The starting design is an antibody Fv that sits against an antibiotic biosynthesis monooxygenase from an Acidobacteriota bacterium, covering a helix and the strands beside it.

Target sequence: MKDEPNIARLWTGQTTHQEAEAYYRHVREKVIPKLKEIEGHKAAYVLCRPIGERIEFLVMTVWDSMTSIRKFAGAEAERAVVAPEAKAVLFSFDEFVRHYEILS

Starting design: VH: EVQLQESGPGLVKPGGSLSLSCAASGFSISDYSMSWVRQTPERGLEWVAYILRIFNYKYAPSTVKGRFTVSRDNAKNTLYLQMNSLTSEDTAVYYCAAHSVEKRGAFQYWGQGTLVTVSS VL: DIQMTQSPASLSASVGDRVTITCRASENIKDRLAWYQQKPGKSPKLLVYNADSLEEGVPSRFSGSGSGTDFSLTISSLQPEDFATYYCQHYFSVHLTFGSGTKLEIK

Folding the sequences together gives this model.
Amino acid sequence: MKDEPNIARLWTGQTTHQEAEAYYRHVREKVIPKLKEIEGHKAAYVLCRPIGERIEFLVMTVWDSMTSIRKFAGAEAERAVVAPEAKAVLFSFDEFVRHYEILS
Amino acid sequence: EVQLQESGPGLVKPGGSLSLSCAASGFSISDYSMSWVRQTPERGLEWVAYILRIFNYKYAPSTVKGRFTVSRDNAKNTLYLQMNSLTSEDTAVYYCAAHSVEKRGAFQYWGQGTLVTVSS
Amino acid sequence: DIQMTQSPASLSASVGDRVTITCRASENIKDRLAWYQQKPGKSPKLLVYNADSLEEGVPSRFSGSGSGTDFSLTISSLQPEDFATYYCQHYFSVHLTFGSGTKLEIK
């Protein structure tokens, strides 16, 4: 295959402190396992930090191509994929993600 | 059979310090977010601190922030509350309480309560 | 902080009566509301969470309703053991606050 850079897909969302574990559990138990089944998915990182009365999550997924991302996200790849379970516990979240070429 | 049992001294002079502990049995506190709640007849129930399960993030309201510190020892299955710079307004029954992911911030388990009296 | 306005402060009723206790939040808290029962000398006991979900072991005569800012707890047919103080509590923000309580007394 062509030596193209991997793609990072970045999404952020916020929960209240009380909802944070429910969100993380959903990502760990429902989202990450599904990503591993998609050819071209390379890694997932779930980062968090407190912001005042909320907790911000940054979910960075790594893919070998935009083609592989579209297997997960569909034709409108820039639109976030947010399950109803996640929406129920999120205070706010990105409706659109950002994609980056990974240079190093 | 889940139990939470508070302990600690009952009487402290104003300006003093007190450490409360809460021993859990029948469950592991590492599976729960934990809180301290206090109660007086005049003010009712007042949340005074929590510590989240998976992030160990702590939070307390402004009335006690900087004076009260929550901590946990998962190996001893015990929750703690360090109370400093106490005033008579801190006199109350103190409960430890737990909430699971499914209950979010609703307190599923409560201790029996321990009376803390701050009096000169 | 989100204030919880609970009413009435006290209520007299007879065994077999239907009672409703209300709780109003100062801002939209979705369904992040719990109800507790407390008897004299005892710790609070969770009855309802997420506004309308009944805690395991709680009799079906208890029910919660509401969302947003207006919530209620209904006891469909009072029993002798239901005479107690009832508290609402929100968990929509980090500052968890309780209502001032409703004391339910036998008439």
């Amino acid at each position: 295959m062509k030596d193209e850079p991997n793609i990072a897909r970045l999404w952020t969302g916020q929960t209240t402190h009380q909802e944070a574990e429910a969100y993380y559990r959903h990502v760990r138990e429902k989202v990450i396992p599904k990503l591993k089944e998609i050819e071209g998915h390379k890694a997932a990182y779930v980062l968090c930090r407190p912001i005042g009365e909320r907790i911000e999550f940054l979910v960075m997924t790594v893919w070998d191509s935009m083609t592989s991302i579209r297997k997960f996200a569909g034709a409108e790849a820039e639109r976030a994929v947010v399950a109803p379970e996640a929406k129920a516990v999120l205070f706010s979240f990105d409706e659109f993600v950002r994609h980056y070429e990974i240079l190093s | 059979e889940v139990q939470l049992q508070e302990s600690g001294p009952g009487l402290v002079k104003p300006g003093g310090s007190l450490s409360l502990s809460c021993a859990a049995s029948g469950f592991s506190i590492s599976d729960y977010s934990m809180s301290w709640v206090r109660q007086t007849p005049e003010r009712g129930l007042e949340w005074v601190a929590y510590i989240l399960r998976i992030f160990n993030y702590k939070y307390a309201p402004s009335t006690v922030k900087g004076r009260f510190t929550v901590s946990r020892d998962n190996a001893k299955n015990t929750l703690y509350l360090q109370m400093n710079s106490l005033t008579s307004e801190d006199t109350a029954v103190y409960y430890c309480a737990a909430h699971s992911v499914e209950k979010r911030g609703a307190f599923q388990y409560w201790g029996q309560g321990t009376l803390v009296t701050v009096s000169s | 902080d989100i204030q919880m306005t609970q009413s009435p402060a006290s209520l007299s009723a007879s065994v077999g009566d239907r009672v409703t206790i209300t709780c109003r939040a100062s801002e939209n808290i979705k369904d992040r509301l719990a109800w507790y029962q407390q008897k004299p000398g005892k710790s609070p006991k969770l009855l309802v969470y997420n506004a309308d979900s009944l805690e395991e072991g709680v009799p079906s005569r208890f029910s919660g309703s509401g969302s947003g800012t207006d919530f209620s707890l209904t006891i469909s047919s009072l029993q002798p053991e239901d005479f107690a103080t009832y508290y609402c509590q929100h968990y929509f923000s980090v500052h968890l606050t309780f209502g001032s309580g409703t004391k339910l007394e036998i008439k």

Numbering runs sequentially along each chain. Heavy-chain CDR-H2 reaches from the target's H17 and E21 to a largely nonpolar patch around its C48, I55 and F57. CDR-H3 lies along the helix, while the light chain meets target Q18, E19 and E53. All structures and outcomes here are computed predictions, not measurements.

## Mutant 1

Q: Consider heavy-chain F55N, replacing a CDR-H2 ring that rests on target A20, C48, I55 and F57. Does it raise, lower or preserve predicted binding?

A: It raises it greatly, and this becomes the working design. N55 makes no lasting contact, but heavy-chain I54 trades target E21 for F57, and heavy-chain Y57 reaches target C48. The bulky ring may have kept its neighbors from settling in.

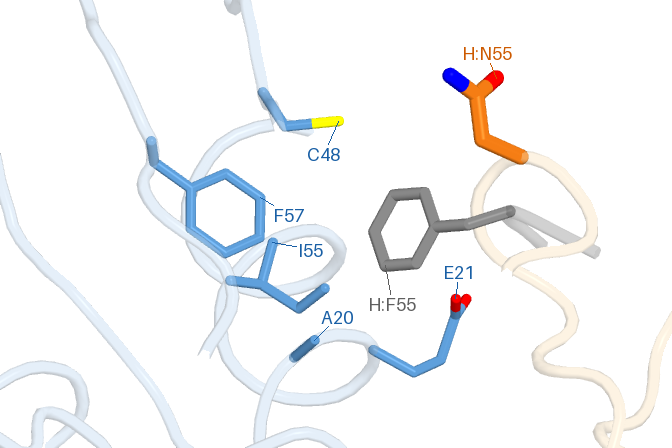
Heavy-chain F55N near target A20, C48, I55 and F57, with the old side chain gray, the new one orange and target residues blue. Dashes in these pictures mark polar contacts in a single prediction; the discussion ignores those that don't recur across predictions.

## Mutant 2

Q: Heavy-chain L52, in CDR-H2, leans on target H17. Is L52N predicted to bind more tightly than the working design?

A: No, far less tightly. The complex cannot be placed reliably, so any explanation is tentative, but a polar amide probably covers the histidine ring less well than leucine.

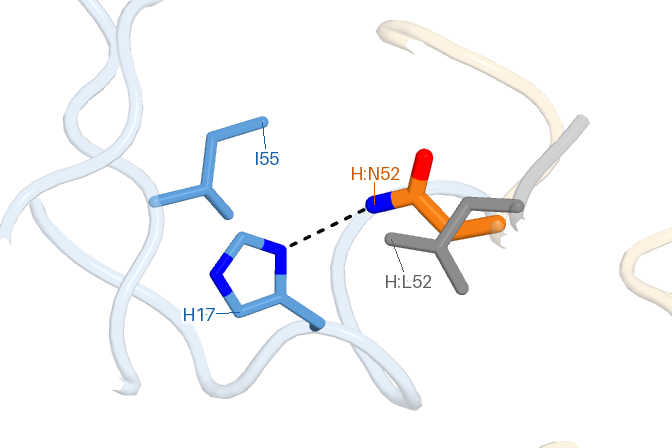
Heavy-chain L52N beside target H17 and I55.

## Mutant 3

Q: Light-chain V94, in CDR-L3, touches target loop residue E53. What's V94S likely to do to binding?

A: Likely enhance it, so the edit stays. Serine hydrogen-bonds to the backbone of target H17 and E53, and heavy-chain Y59 gains a hydrogen bond to that glutamate. A small hydroxyl seems to suit this polar spot.

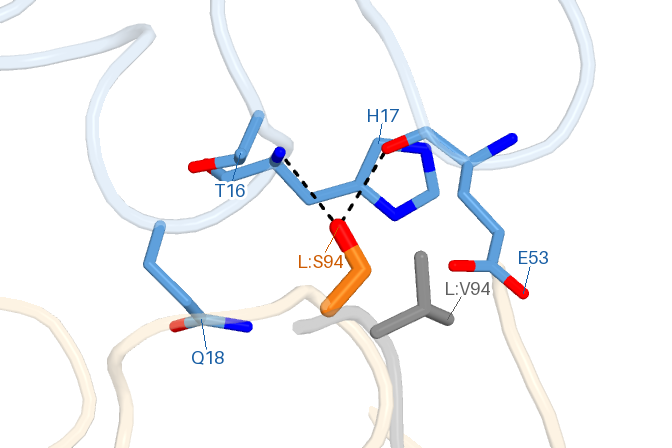
Light-chain V94S among target T16, H17, Q18 and E53.

## Mutant 4

Q: Heavy-chain Y50 packs against and hydrogen-bonds to target H17 and Q18, while light-chain Y91 grazes Q18. Is predicted binding gained or reduced with heavy-chain Y50H plus light-chain Y91F?

A: Reduced. H50 keeps target H17 but loses Q18, which F91 still only grazes. Histidine's shorter reach is a plausible cause, though neither edit is tested alone.

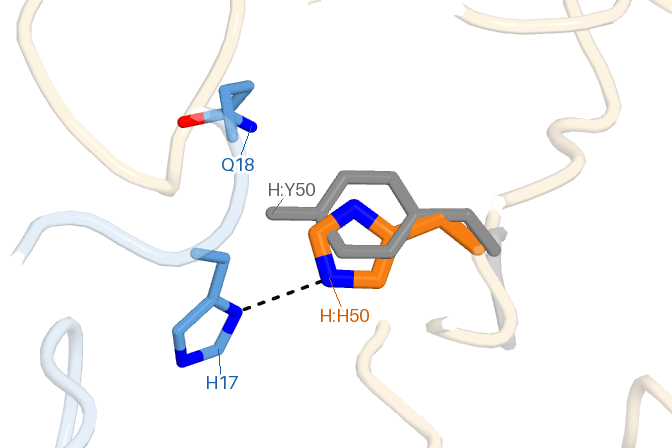
Heavy-chain Y50H beside target H17 and Q18.

## Mutant 5

Q: Consider light-chain H95P, at a CDR-L3 position with no stable target contact. Does it raise, lower or preserve predicted binding?

A: It lowers it. Proline makes no contact either, but neighboring S94 loses its hydrogen bonds to the target backbone. Proline's rigid ring may reshape the loop, unhelpfully in this setting.

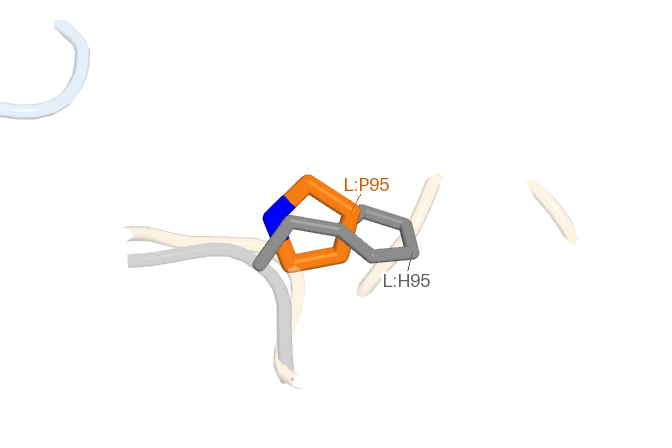
Light-chain H95P, with no target residue near enough to draw.

## Mutant 6

Q: Heavy-chain H99, in CDR-H3, skims target Q18, and light-chain K30, in CDR-L1, has no lasting contact. Is a mutant with H99W and K30R predicted to bind more tightly?

A: Yes, and both edits join the working design. W99 packs against target Q18 as heavy-chain Y50 gives up its packing there, and R30 brushes target A88. The larger ring may fill space better, but the edits share the credit.

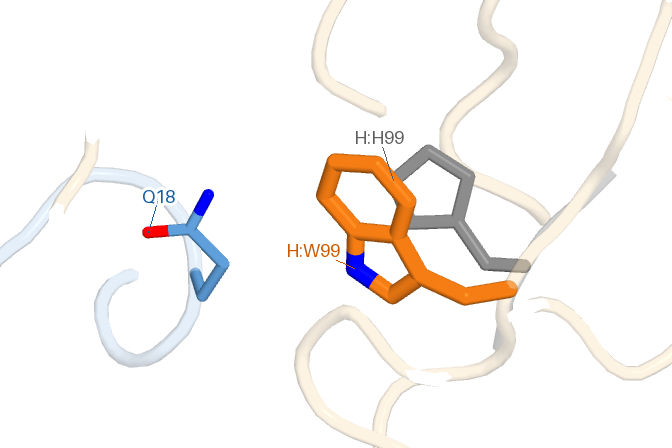
Heavy-chain H99W next to target Q18.

## Mutant 7

Q: Light-chain S93 brushes target T16 and Q18, while light-chain H95 and heavy-chain Q108 have no stable target contact. What are S93Q, H95P and Q108E together likely to do to binding?

A: Likely enhance it, and all three are kept. None of the new side chains engages the target firmly. Light-chain S94 leaves target H17 and hydrogen-bonds to Q18, while heavy-chain Y59 loses its hydrogen bond to target E53 and packs against G52. These shifts don't clearly explain the gain. H95P was unfavorable alone, so its effect may depend on context or be outweighed here.

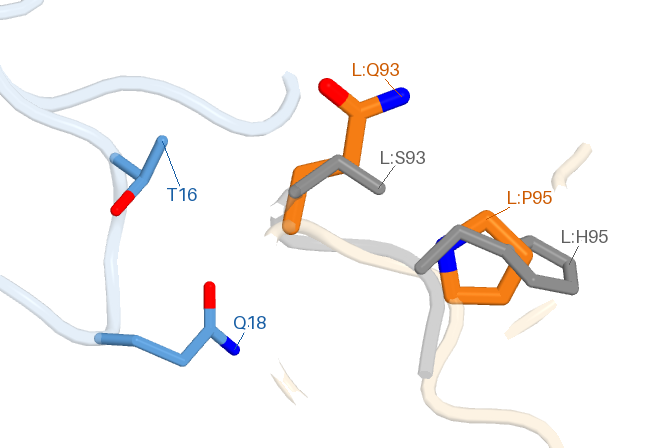
Light-chain S93Q and H95P, with target T16 and Q18.

## Mutant 8

Q: Light-chain R30 now hydrogen-bonds to the backbone of target A88. Is predicted binding gained or reduced with R30P?

A: Neither, and the working design stands. Proline loses the contact, suggesting that this peripheral bond contributes little.

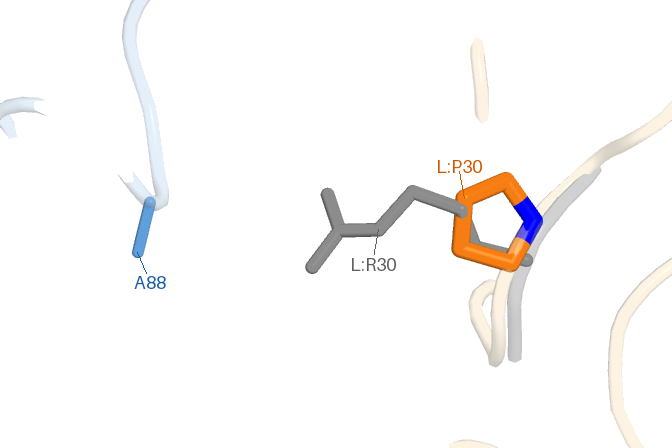
Light-chain R30P near target A88.

## Mutant 9

Q: Consider light-chain R30K, returning that partner of target A88 to lysine. Does it raise, lower or preserve predicted binding?

A: It preserves it, so R30 stays. Lysine merely skims A88. This tolerance hints that heavy-chain H99W mattered more in mutant 6, although the background has since changed.

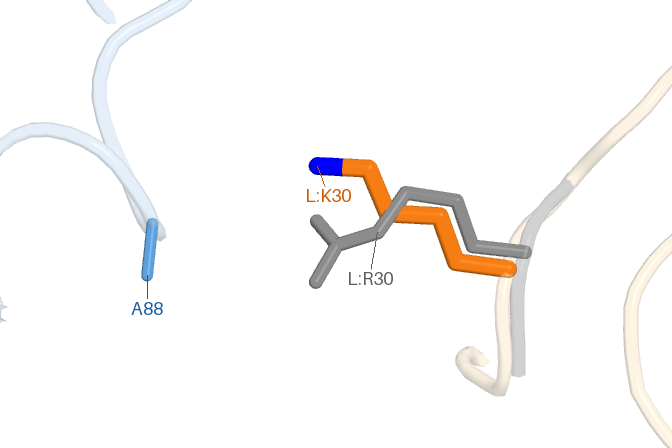
Light-chain R30K near target A88.

## Mutant 10

Q: Light-chain F92, in CDR-L3, lightly touches target T16 and Q18. Is F92I predicted to bind more tightly?

A: No, about as tightly, and it is set aside. Isoleucine is just as marginal, so the ring seems dispensable. Heavy-chain Y57 picks up target R49 without evident benefit.

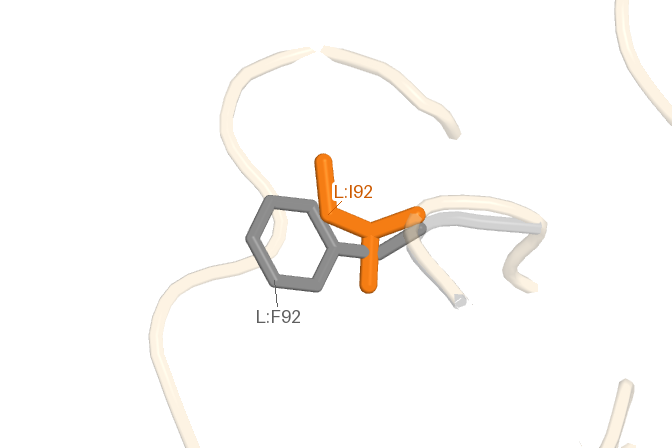
Light-chain F92I, with no target residue within drawing range.

## Mutant 11

Q: Heavy-chain R53 forms a salt bridge with target E21 but lies near positive R25 and R28. Heavy-chain Y57 packs against target C48, P50 and I55 and hydrogen-bonds to the C48 backbone. What are R53E and Y57F likely to do to binding?

A: Likely nothing, so neither is kept. Heavy-chain E53 pairs with target R25 but sits near negative E21, apparently exchanging one mix of attraction and repulsion for another. Heavy-chain F57 keeps the packing without the hydrogen bond, and the backbone of heavy-chain I54 gains one to target E21.

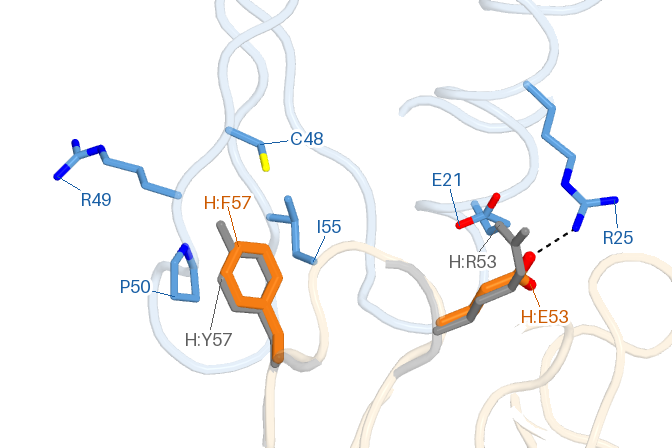
Heavy-chain R53E and Y57F, with target E21, R25, C48, P50 and I55.

## Mutant 12

Q: In heavy-chain CDR-H3, E102 grazes target R25 and R104 forms a salt bridge with target E19. Is predicted binding gained or reduced with E102D plus R104K?

A: Neither, and the working design is unchanged. Lysine keeps the E19 bridge, and aspartate adds one to R25. Exposed charge pairs often gain little because water competes for them, which may apply here.

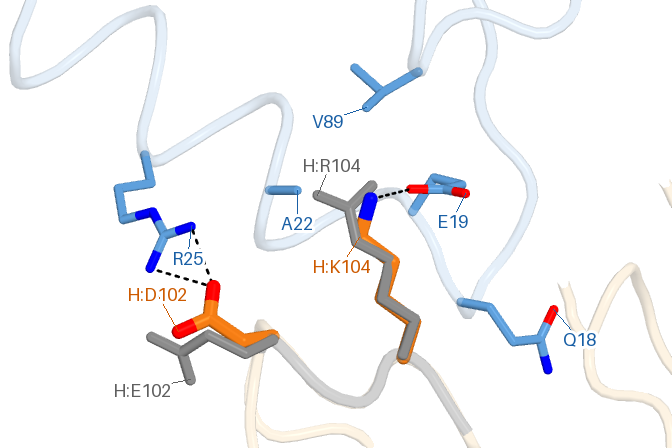
Heavy-chain E102D and R104K near target E19 and R25.

## Mutant 13

Q: Consider light-chain Q93L, at a position skimming target T16 and Q18. Does it raise, lower or preserve predicted binding?

A: It preserves it, and Q93 stays. Leucine packs against target T16 and E53, but these polar partners probably offer little hydrophobic reward.

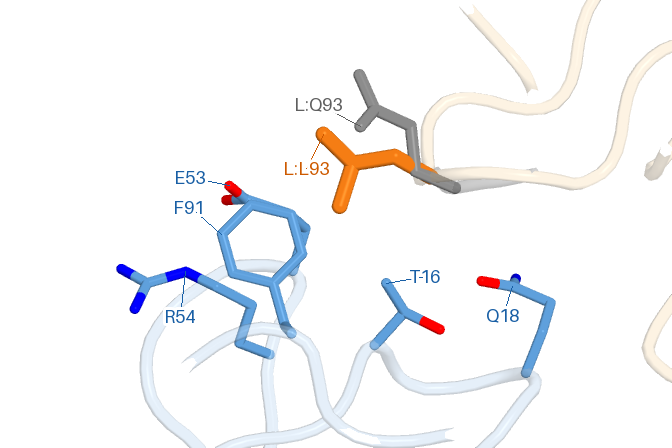
Light-chain Q93L near target T16, Q18 and E53.

## Mutant 14

Q: Heavy-chain R104 pairs with target E19, and light-chain Y91 brushes target Q18. Is a mutant with R104K and Y91R predicted to bind more tightly?

A: No, less tightly. K104 loses E19, and R91 only grazes Q18 and E19. Heavy-chain V101 stops packing against target R25 as heavy-chain E102 pairs with it. Lysine held the E19 bridge in mutant 12, so the added arginine may be displacing it.

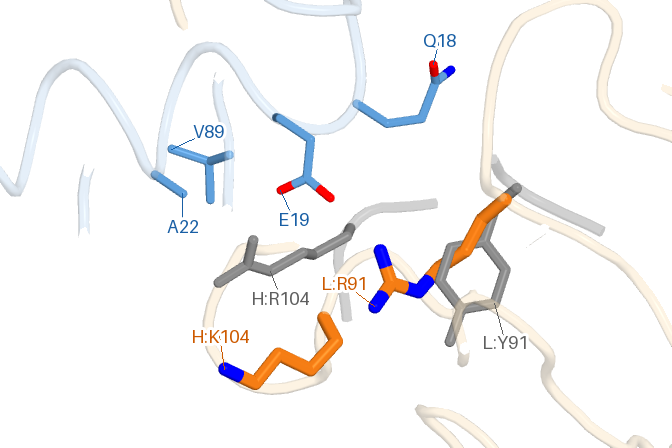
Heavy-chain R104K and light-chain Y91R near target Q18 and E19.

## Mutant 15

Q: Heavy-chain Y50 hydrogen-bonds to target H17 and Q18, heavy-chain G105 skims Q18, and light-chain S94 hydrogen-bonds to it. What are Y50V, G105E and S94A together likely to do to binding?

A: Likely diminish it greatly. No reliable binding pose emerges. Removing two hydroxyls and adding charged bulk around target Q18 could all contribute, but their effects cannot be separated.

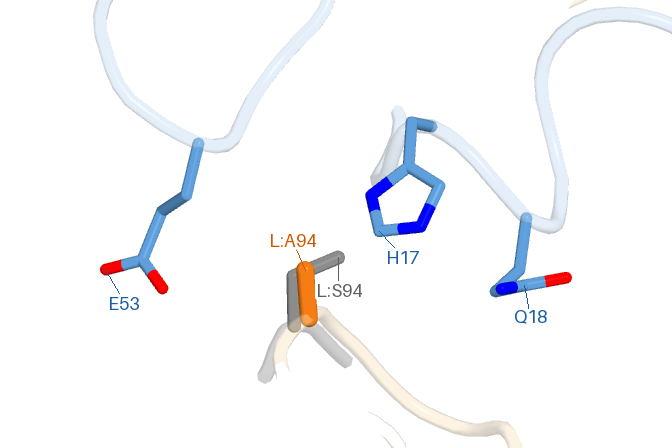
Light-chain S94A among target H17, Q18 and E53.

## What this target wants

The best design is mutant 7, which carries heavy-chain F55N, H99W and Q108E with light-chain K30R, S93Q, V94S and H95P. Its interface is modelled confidently, and it is predicted to bind far better than the start.

Final design: VH: EVQLQESGPGLVKPGGSLSLSCAASGFSISDYSMSWVRQTPERGLEWVAYILRINNYKYAPSTVKGRFTVSRDNAKNTLYLQMNSLTSEDTAVYYCAAWSVEKRGAFEYWGQGTLVTVSS VL: DIQMTQSPASLSASVGDRVTITCRASENIRDRLAWYQQKPGKSPKLLVYNADSLEEGVPSRFSGSGSGTDFSLTISSLQPEDFATYYCQHYFQSPLTFGSGTKLEIK

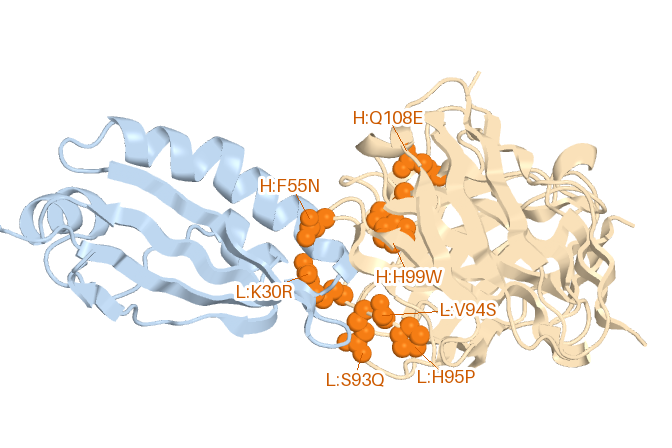
The final complex, with the target pale blue, the binder pale orange and changed side chains as orange spheres.

The predictions favor close attention to target H17 and Q18: tyrosine at heavy-chain 50, leucine at heavy-chain 52, a small hydroxyl at light-chain 94 and probably tryptophan at heavy-chain 99. On the nonpolar patch, they favor heavy-chain I54 and an aromatic ring at 57, with asparagine rather than phenylalanine between them at 55. Along the helix, the best model keeps heavy-chain V101 for packing and positive partners for target E19 at heavy-chain 104 and light-chain 32.

Light-chain 30, 92 and 93 appear tolerant, and an added salt bridge to target R25 brings no evident gain. The predictions argue against asparagine at heavy-chain 52, combinations that strip hydrogen bonds from target Q18, and pairing light-chain R91 with heavy-chain K104. They support light-chain P95 only alongside the edits that accompanied it.